# Mutating a minibinder against a phage protein

The target is a phage protein, or possibly one domain of it. Its binding site is mostly helical, with a few loop residues alongside. The binder is a 67-residue miniprotein.

Target sequence: MIDNLLDGLKEGRIKAAEFGQGVDKAMKETLEGTNISAEQLQKWGQAVANGGKEGSAAMTEIAQALSEVDDETKRNELGVKLFGR

Starting binder: FKELLDDFIEIAKYIKEKGKEDKEKTKKEGKKMMEKMEEKFKNDPEEAPIAKNFKGYLLDLVEELDS

This is the structural model for those sequences.
């Protein structure tokens, strides 16, 4: 019910928030050749960790930036890392 | 996947913009849009988990309209 919905939301936000502490080497390699910088992703992760309207705006910005990634394989890989399991 | 992202972005923008005008209408219409998005991708094993996460995020946006 509501707990299941919150679990799904937390799963997505928690993964993105992890990048607020730093983007690891594997993620930097995935970001290579995209319009998404590790620095920008880190800033978005910090906003997601803070929550509230800042976090909601950051989640939307991440999704929008990801939609602009031309490499379908990288776009899917980032989507799973940022929003999936 | 791009189709799912575009749907999410459209719904998120709708909720943020329309929520300032009419919270009740936005909640009702937003939930309908979320259900359509989830239904559209529920049979895709790669996209269904992501659609569920997006729906959760969109529901969080709806809940923020009350704060």
């Amino acid at each position: 019910m509501i707990d299941n919905l919150l679990d799904g939301l937390k799963e997505g936000r928690i993964k993105a928030a992890e990048f607020g502490q730093g983007v690891d080497k594997a993620m930097k390699e995935t970001l290579e050749g995209t319009n998404i910088s590790a620095e920008q992703l880190q800033k978005w992760g910090q906003a997601v960790a803070n929550g509230g309207k800042e976090g909601s705006a950051a989640m939307t910005e991440i999704a929008q930036a990801l939609s602009e990634v031309d490499d379908e394989t990288k776009r899917n890989e980032l989507g799973v890392k940022l929003f999936g399991r | 996947f791009k189709e799912l992202l575009d749907d999410f972005i459209e719904i998120a923008k709708y909720i943020k913009e329309k929520g300032k005008e009419d919270k009740e209408k936005t909640k009702k219409e937003g939930k309908k849009m979320m259900e359509k998005m989830e239904e559209k991708f529920k049979n895709d094993p790669e996209e269904a988990p992501i659609a569920k996460n997006f729906k959760g995020y969109l529901l969080d946006l709806v809940e923020e309209l009350d704060s």

At the start, the binder's N-terminus and helix 1 lie against target A63, Q64, L66, S67 and R75, while its helix 3 meets target S56, M59, T60 and F83. All structures and outcomes here are computed predictions, not lab measurements. Each step mutates the best design so far, called the reference, and is compared with it.

## Step 1: F1M + I9V + A12S

Assuming the binder acquires F1M + I9V + A12S, the complex is predicted to be much more stable. Binder M1 keeps the phenylalanine's contacts with target R75, N76 and G79, though not L66. On helix 1, V9 retains target A63 and Q64 and adds T60, while S12 hydrogen-bonds to T60, which alanine only grazed.

Binder L5 also reaches target F83, and binder D6 and K16 gain hydrogen bonds to target S67 and the S56 backbone, respectively. Helix 1 seems to sit more snugly, but no single mutation can take the credit. This variant becomes the reference.

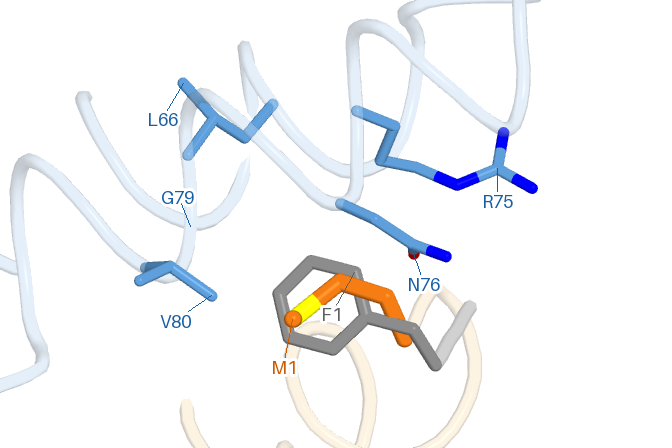
F1M near target L66, R75, N76 and G79, with the old side chain gray, the new one orange and target residues blue. Dashes in these pictures mark polar contacts in a single prediction; a bond that most other predictions lack is treated as absent in the text.

## Step 2: F8P + F54M + G56A

Variant F8P + F54M + G56A is predicted to be strongly affinity-lowering, and it cannot be placed reliably on the target. In the reference, binder F8 rests against target M59 and A63, binder F54 against target F83, and binder G56 skims target G8. Proline probably disrupts helix 1, but both aromatic rings go at once, so the cause is unresolved. The reference stays.

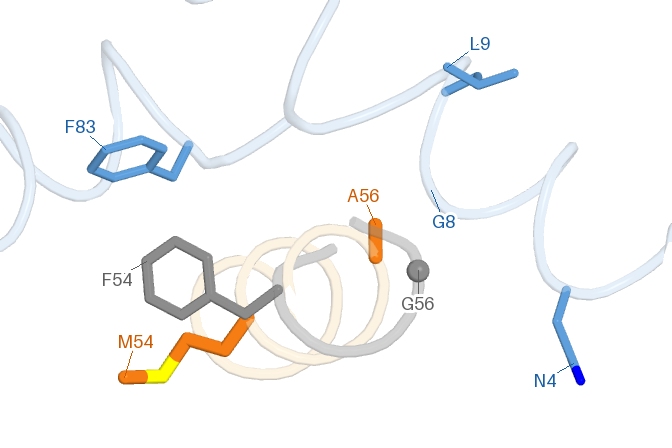
F54M and G56A overlaid on the reference pose, near target G8, L9 and F83.

## Step 3: V9F

V9F is worth a look, because it sharply impairs predicted binding. Binder V9 fits against target T60, A63 and Q64, whereas phenylalanine touches only Q64. The contacts that binder L5, D6 and K16 gained in step 1 also vanish. The ring is probably too bulky to let helix 1 lie close, and valine stays.

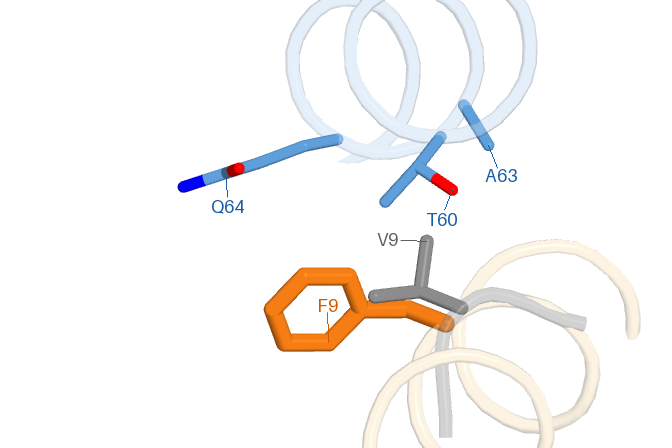
V9F beside target T60, A63 and Q64.

## Step 4: P49E

Under P49E, predicted affinity hardly moves. Binder P49, in helix 3, has no lasting target contact here. Glutamate reaches target loop residues G84 and R85 and hydrogen-bonds to the R85 backbone, while binder E63 loses target L5. A hydrogen bond at the rim may do little more than replace one to water. The reference is unchanged.

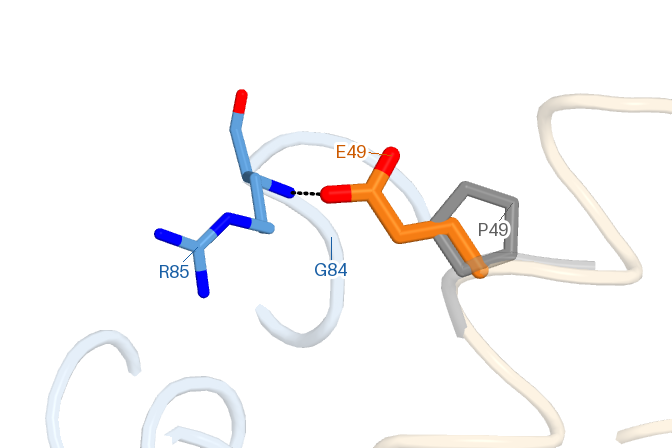
P49E beside target G84 and R85.

## Step 5: E63A

Once E63A is introduced, the modelled interaction persists essentially unaltered. Binder E63, on helix 3, leans on target L5, and alanine gives that up. Binder V9 also loses target T60. Neither contact appears essential, and the mutation is not kept.

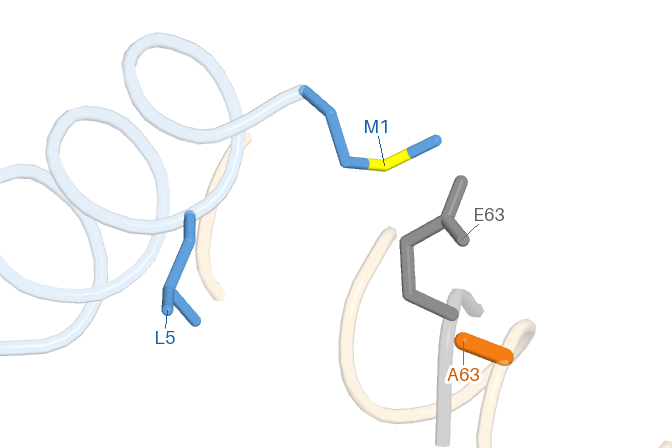
E63A near target M1 and L5.

## Step 6: F8L + S12D + F54N

Per the model, F8L + S12D + F54N probably lowers affinity a great deal, leaving no dependable binding pose. The mutations shrink the side chain against target M59 and A63, put a charge on the partner of target T60, and replace the ring against target F83 with a polar amide. Any of these could hurt. As in step 2, binder F8 and F54 change together, which suggests they matter without proving it for either. The reference stands.

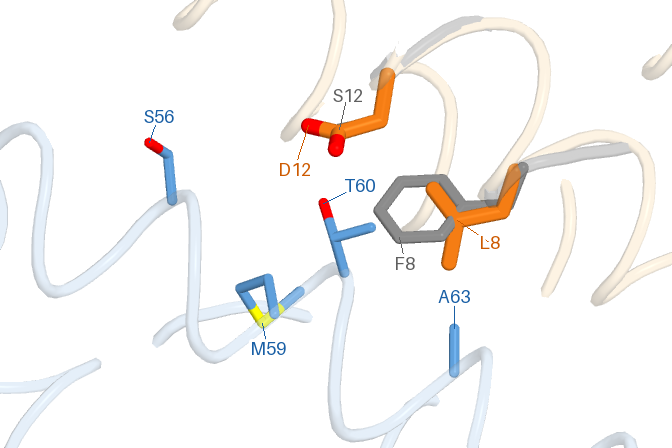
F8L and S12D overlaid on the reference pose, near target S56, M59, T60 and A63.

## Step 7: E46A

If the binder acquires E46A, the complex is expected to be about as stable as before. Binder E46, in a loop, touches target V80, and alanine does not. Binder N53 also loses target G12, and binder E63 loses target L5. These all look like dispensable edge contacts. With nothing gained, E46 stays.

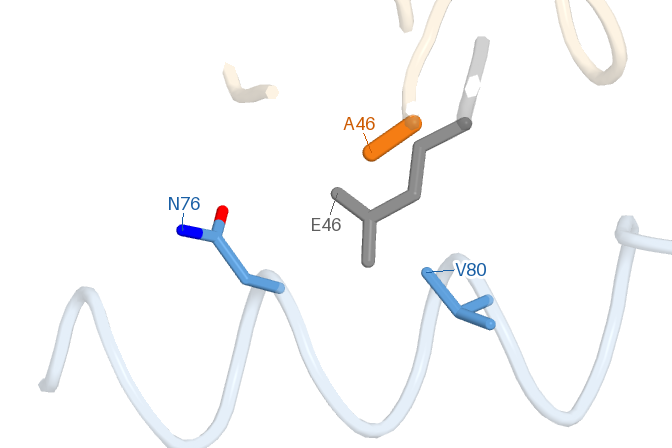
E46A near target N76 and V80.

## Step 8: D6T

Variant D6T is predicted to be affinity-preserving. On helix 1, binder D6 hydrogen-bonds to target S67, which threonine only brushes. The N53 and E63 contacts lost in step 7 drop out again. The bond to S67 seems to contribute little, perhaps because water can substitute. The reference keeps D6.

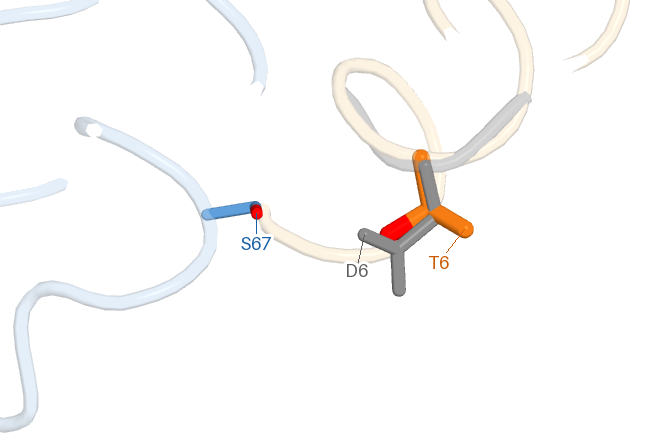
D6T beside target S67.

## Step 9: G56Q

G56Q is worth a look, because it leaves predicted binding about where it is. Binder G56, in helix 3, only skims target G8, and glutamine finds no stable partner. The position evidently has room for a side chain, which makes G56A an unlikely culprit in step 2. The mutation is not carried forward.

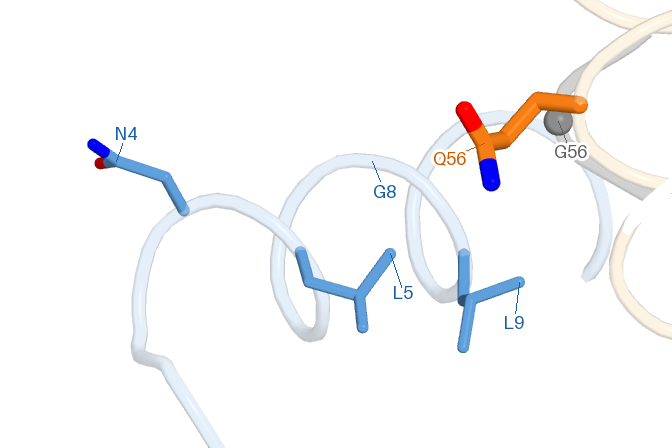
G56Q near target N4, L5, G8 and L9.

## Step 10: K18E

Under K18E, computed affinity stays about level. Neither side chain at this helix 1 position holds a contact with the target, which is probably why reversing the charge is tolerated. The binder's N53 and E63 edge contacts disappear even with this remote change, suggesting they are marginal. The reference is retained.

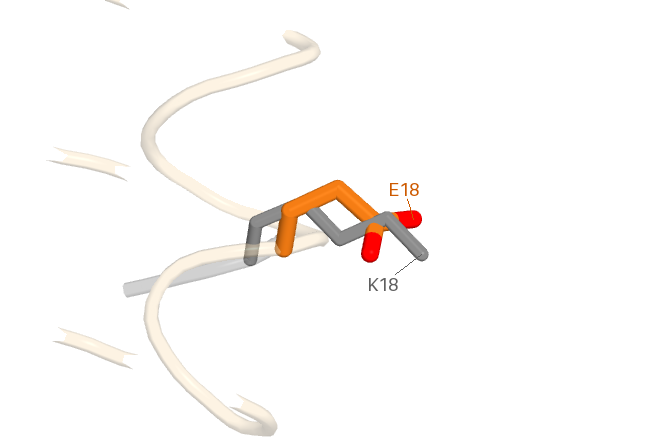
K18E, with no target residue close enough to be drawn.

## Step 11: L5G

Once L5G is introduced, the predicted interaction weakens drastically, and no trustworthy pose emerges. Binder L5 nestles among target A63, L66, S67, R75 and F83. Glycine removes that hydrophobic anchor and is also a poor helix former, so both packing and helix stability probably suffer. Leucine stays.

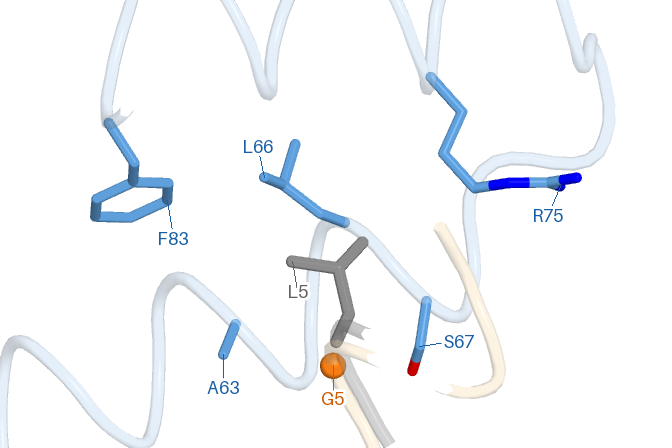
L5G among target A63, L66, S67, R75 and F83.

## Step 12: D6Q

Per the model, D6Q probably does not alter affinity. Like threonine, glutamine at binder position 6 gives up the hydrogen bond and only grazes target S67. The edge contacts of binder E46, N53 and E63 also lapse. This strengthens the case that the bond from D6 is optional, and the reference is unchanged.

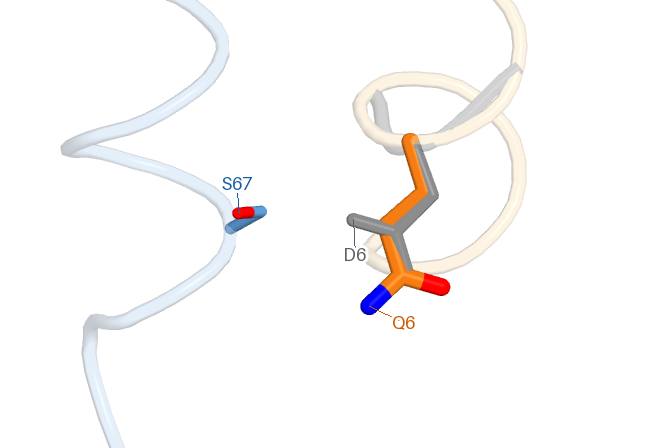
D6Q beside target S67.

## Step 13: Y57T

Assuming the binder acquires Y57T, the complex is predicted to be more stable. Binder Y57, on helix 3, lies against target R13, S56 and M59 and hydrogen-bonds to the S56 backbone. Threonine keeps only the packing with S56 and M59.

Around it, binder F8 and S12 settle against target T60, and binder L61 reaches target S56, although binder V9 loses T60 and binder K16 loses S56. The smaller side chain may let its neighbours fit the target helix better, outweighing the lost hydrogen bonds. This variant becomes the reference.

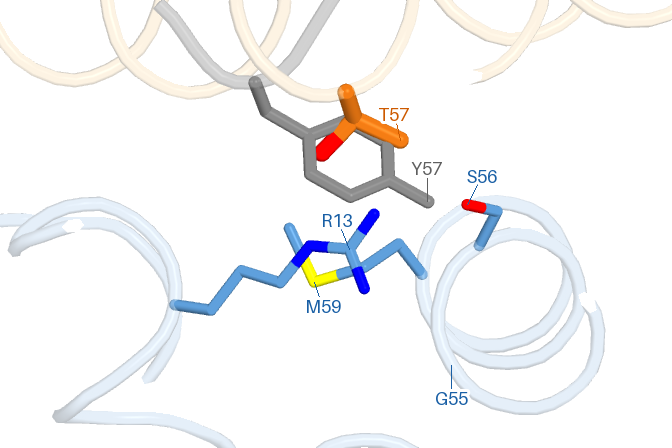
Y57T near target R13, S56 and M59.

## Step 14: D60M

Variant D60M is predicted to be strongly affinity-lowering. Binder D60, on helix 3, only brushes target S56, and methionine merely grazes target R13 and S56. Binder K13, P49 and I50 gain contacts with target T60, G84 and G79, respectively. However, binder F8 and S12 lose their packing with T60, and binder T57 loses S56. A long, greasy side chain in these polar surroundings may disturb the central fit. The mutation is dropped.

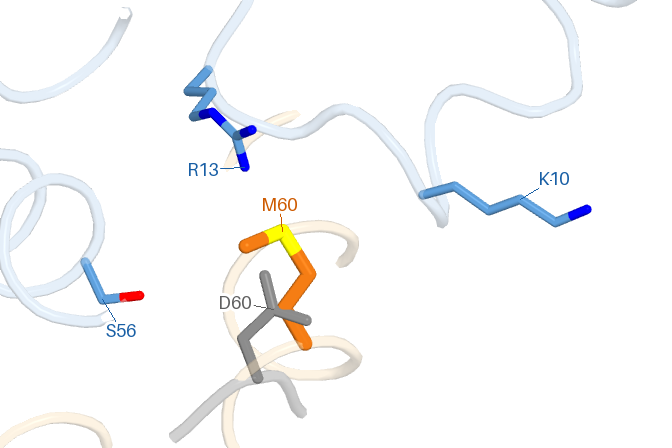
D60M near target K10, R13 and S56.

## Step 15: S12K

S12K is worth a look, because it severely impairs predicted binding, with no reliable placement on the target. Binder S12 both presses against target T60 and hydrogen-bonds to it. Lysine is probably too long for that gap, and its charge would be costly to bury. Aspartate here, in step 6, could have had a similar problem with charge. Serine stays.

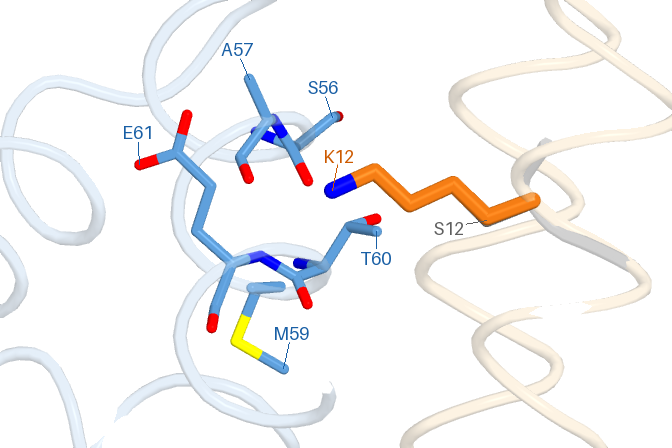
S12K overlaid on the reference pose, near target S56, A57, M59, T60 and E61.

## Step 16: D60N

Under D60N, predicted affinity moves upward. Binder N60 makes no persistent target contact, not even aspartate's light touch on target S56, so the contacts do not explain the gain. The starting design's salt bridge from D60 to target R13 is already absent in the reference. Since methionine also removes the charge yet fares badly, the position may prefer something small, polar and neutral. This variant becomes the reference.

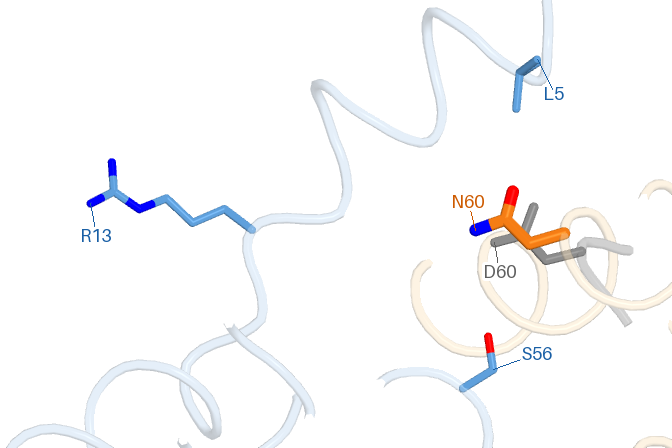
D60N near target L5, R13 and S56.

## Step 17: L5V

Once L5V is introduced, the modelled interaction weakens markedly. Valine at binder position 5 still meets target A63, L66 and S67 but falls short of R75. The hydrogen bonds from binder K2 and D6 to target S67, and from binder S12 to target T60, are lost too. Together with L5G, this suggests that helix 1 needs leucine's reach to seat properly. The reference keeps L5.

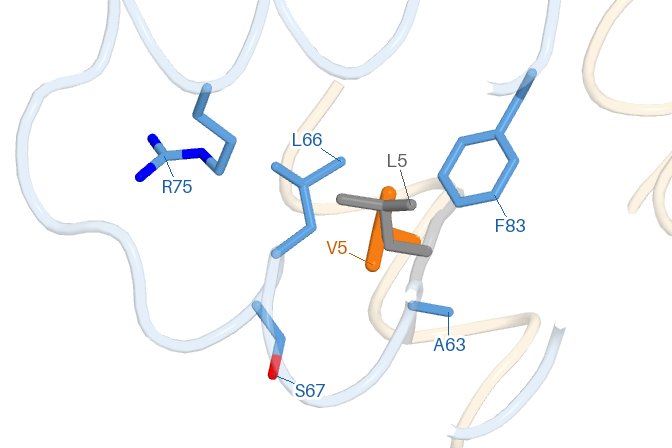
L5V among target A63, L66, S67, R75 and F83.

## Step 18: E64K

Per the model, E64K probably lowers affinity substantially. Binder E64, on helix 3, rests against target K53. With lysine the pose shifts, and the new side chain only brushes target Q64. Binder F8 loses target T60, and binder T57 loses target S56. Repulsion from target K53 is a plausible cause, and the mutation is not kept.

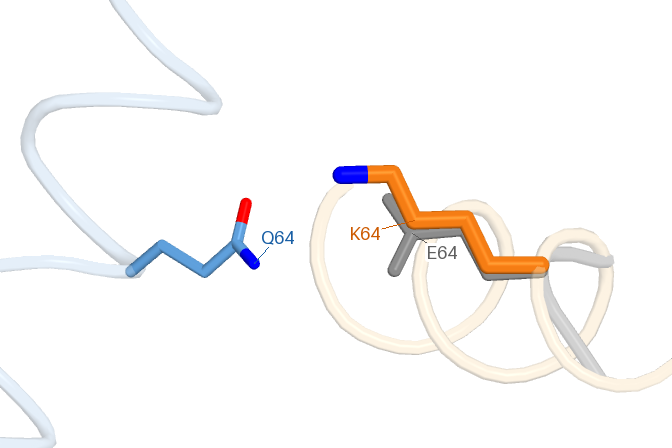
E64K near target Q64, with the old binder overlaid on the new pose.

## The final design

The best design comes from step 16 and carries F1M + I9V + A12S + Y57T + D60N. It is predicted to bind far better than the start, with a confidently modelled interface.

Final binder: MKELLDDFVEISKYIKEKGKEDKEKTKKEGKKMMEKMEEKFKNDPEEAPIAKNFKGTLLNLVEELDS

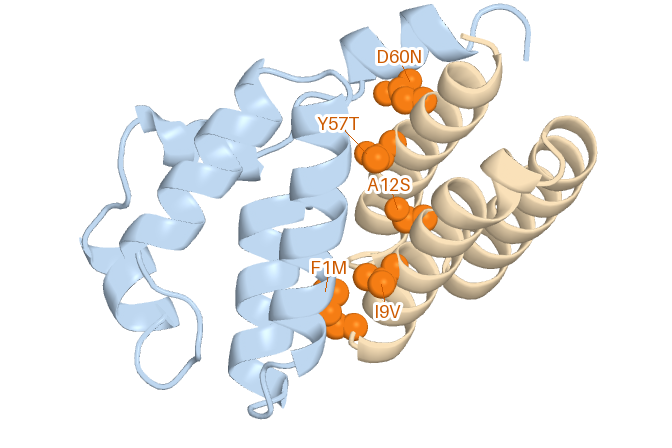
The whole final complex, with the target pale blue, the binder pale orange and the side chains that differ from the start as orange spheres.

## What this target wants from a binder

The predictions favor a close fit along binder helix 1. That means leucine at position 5 against target A63, L66 and R75, a compact aliphatic residue at 9 against target A63 and Q64, and a small residue such as serine at 12 to meet target T60. Binder F8 and F54 cover target M59 and F83 and are best left aromatic, though neither is tested alone.

On binder helix 3, the predictions favor threonine over tyrosine at 57, asparagine at 60, and glutamate over lysine at 64, beside target K53. Binder positions 6, 18, 46, 49, 56 and 63 tolerate the single substitutions tried, without benefit.

The changes to avoid in the binder are shortening L5, adding bulk at 9, putting a long charged side chain at 12 or a long hydrophobic one at 60, and placing a positive charge opposite target K53.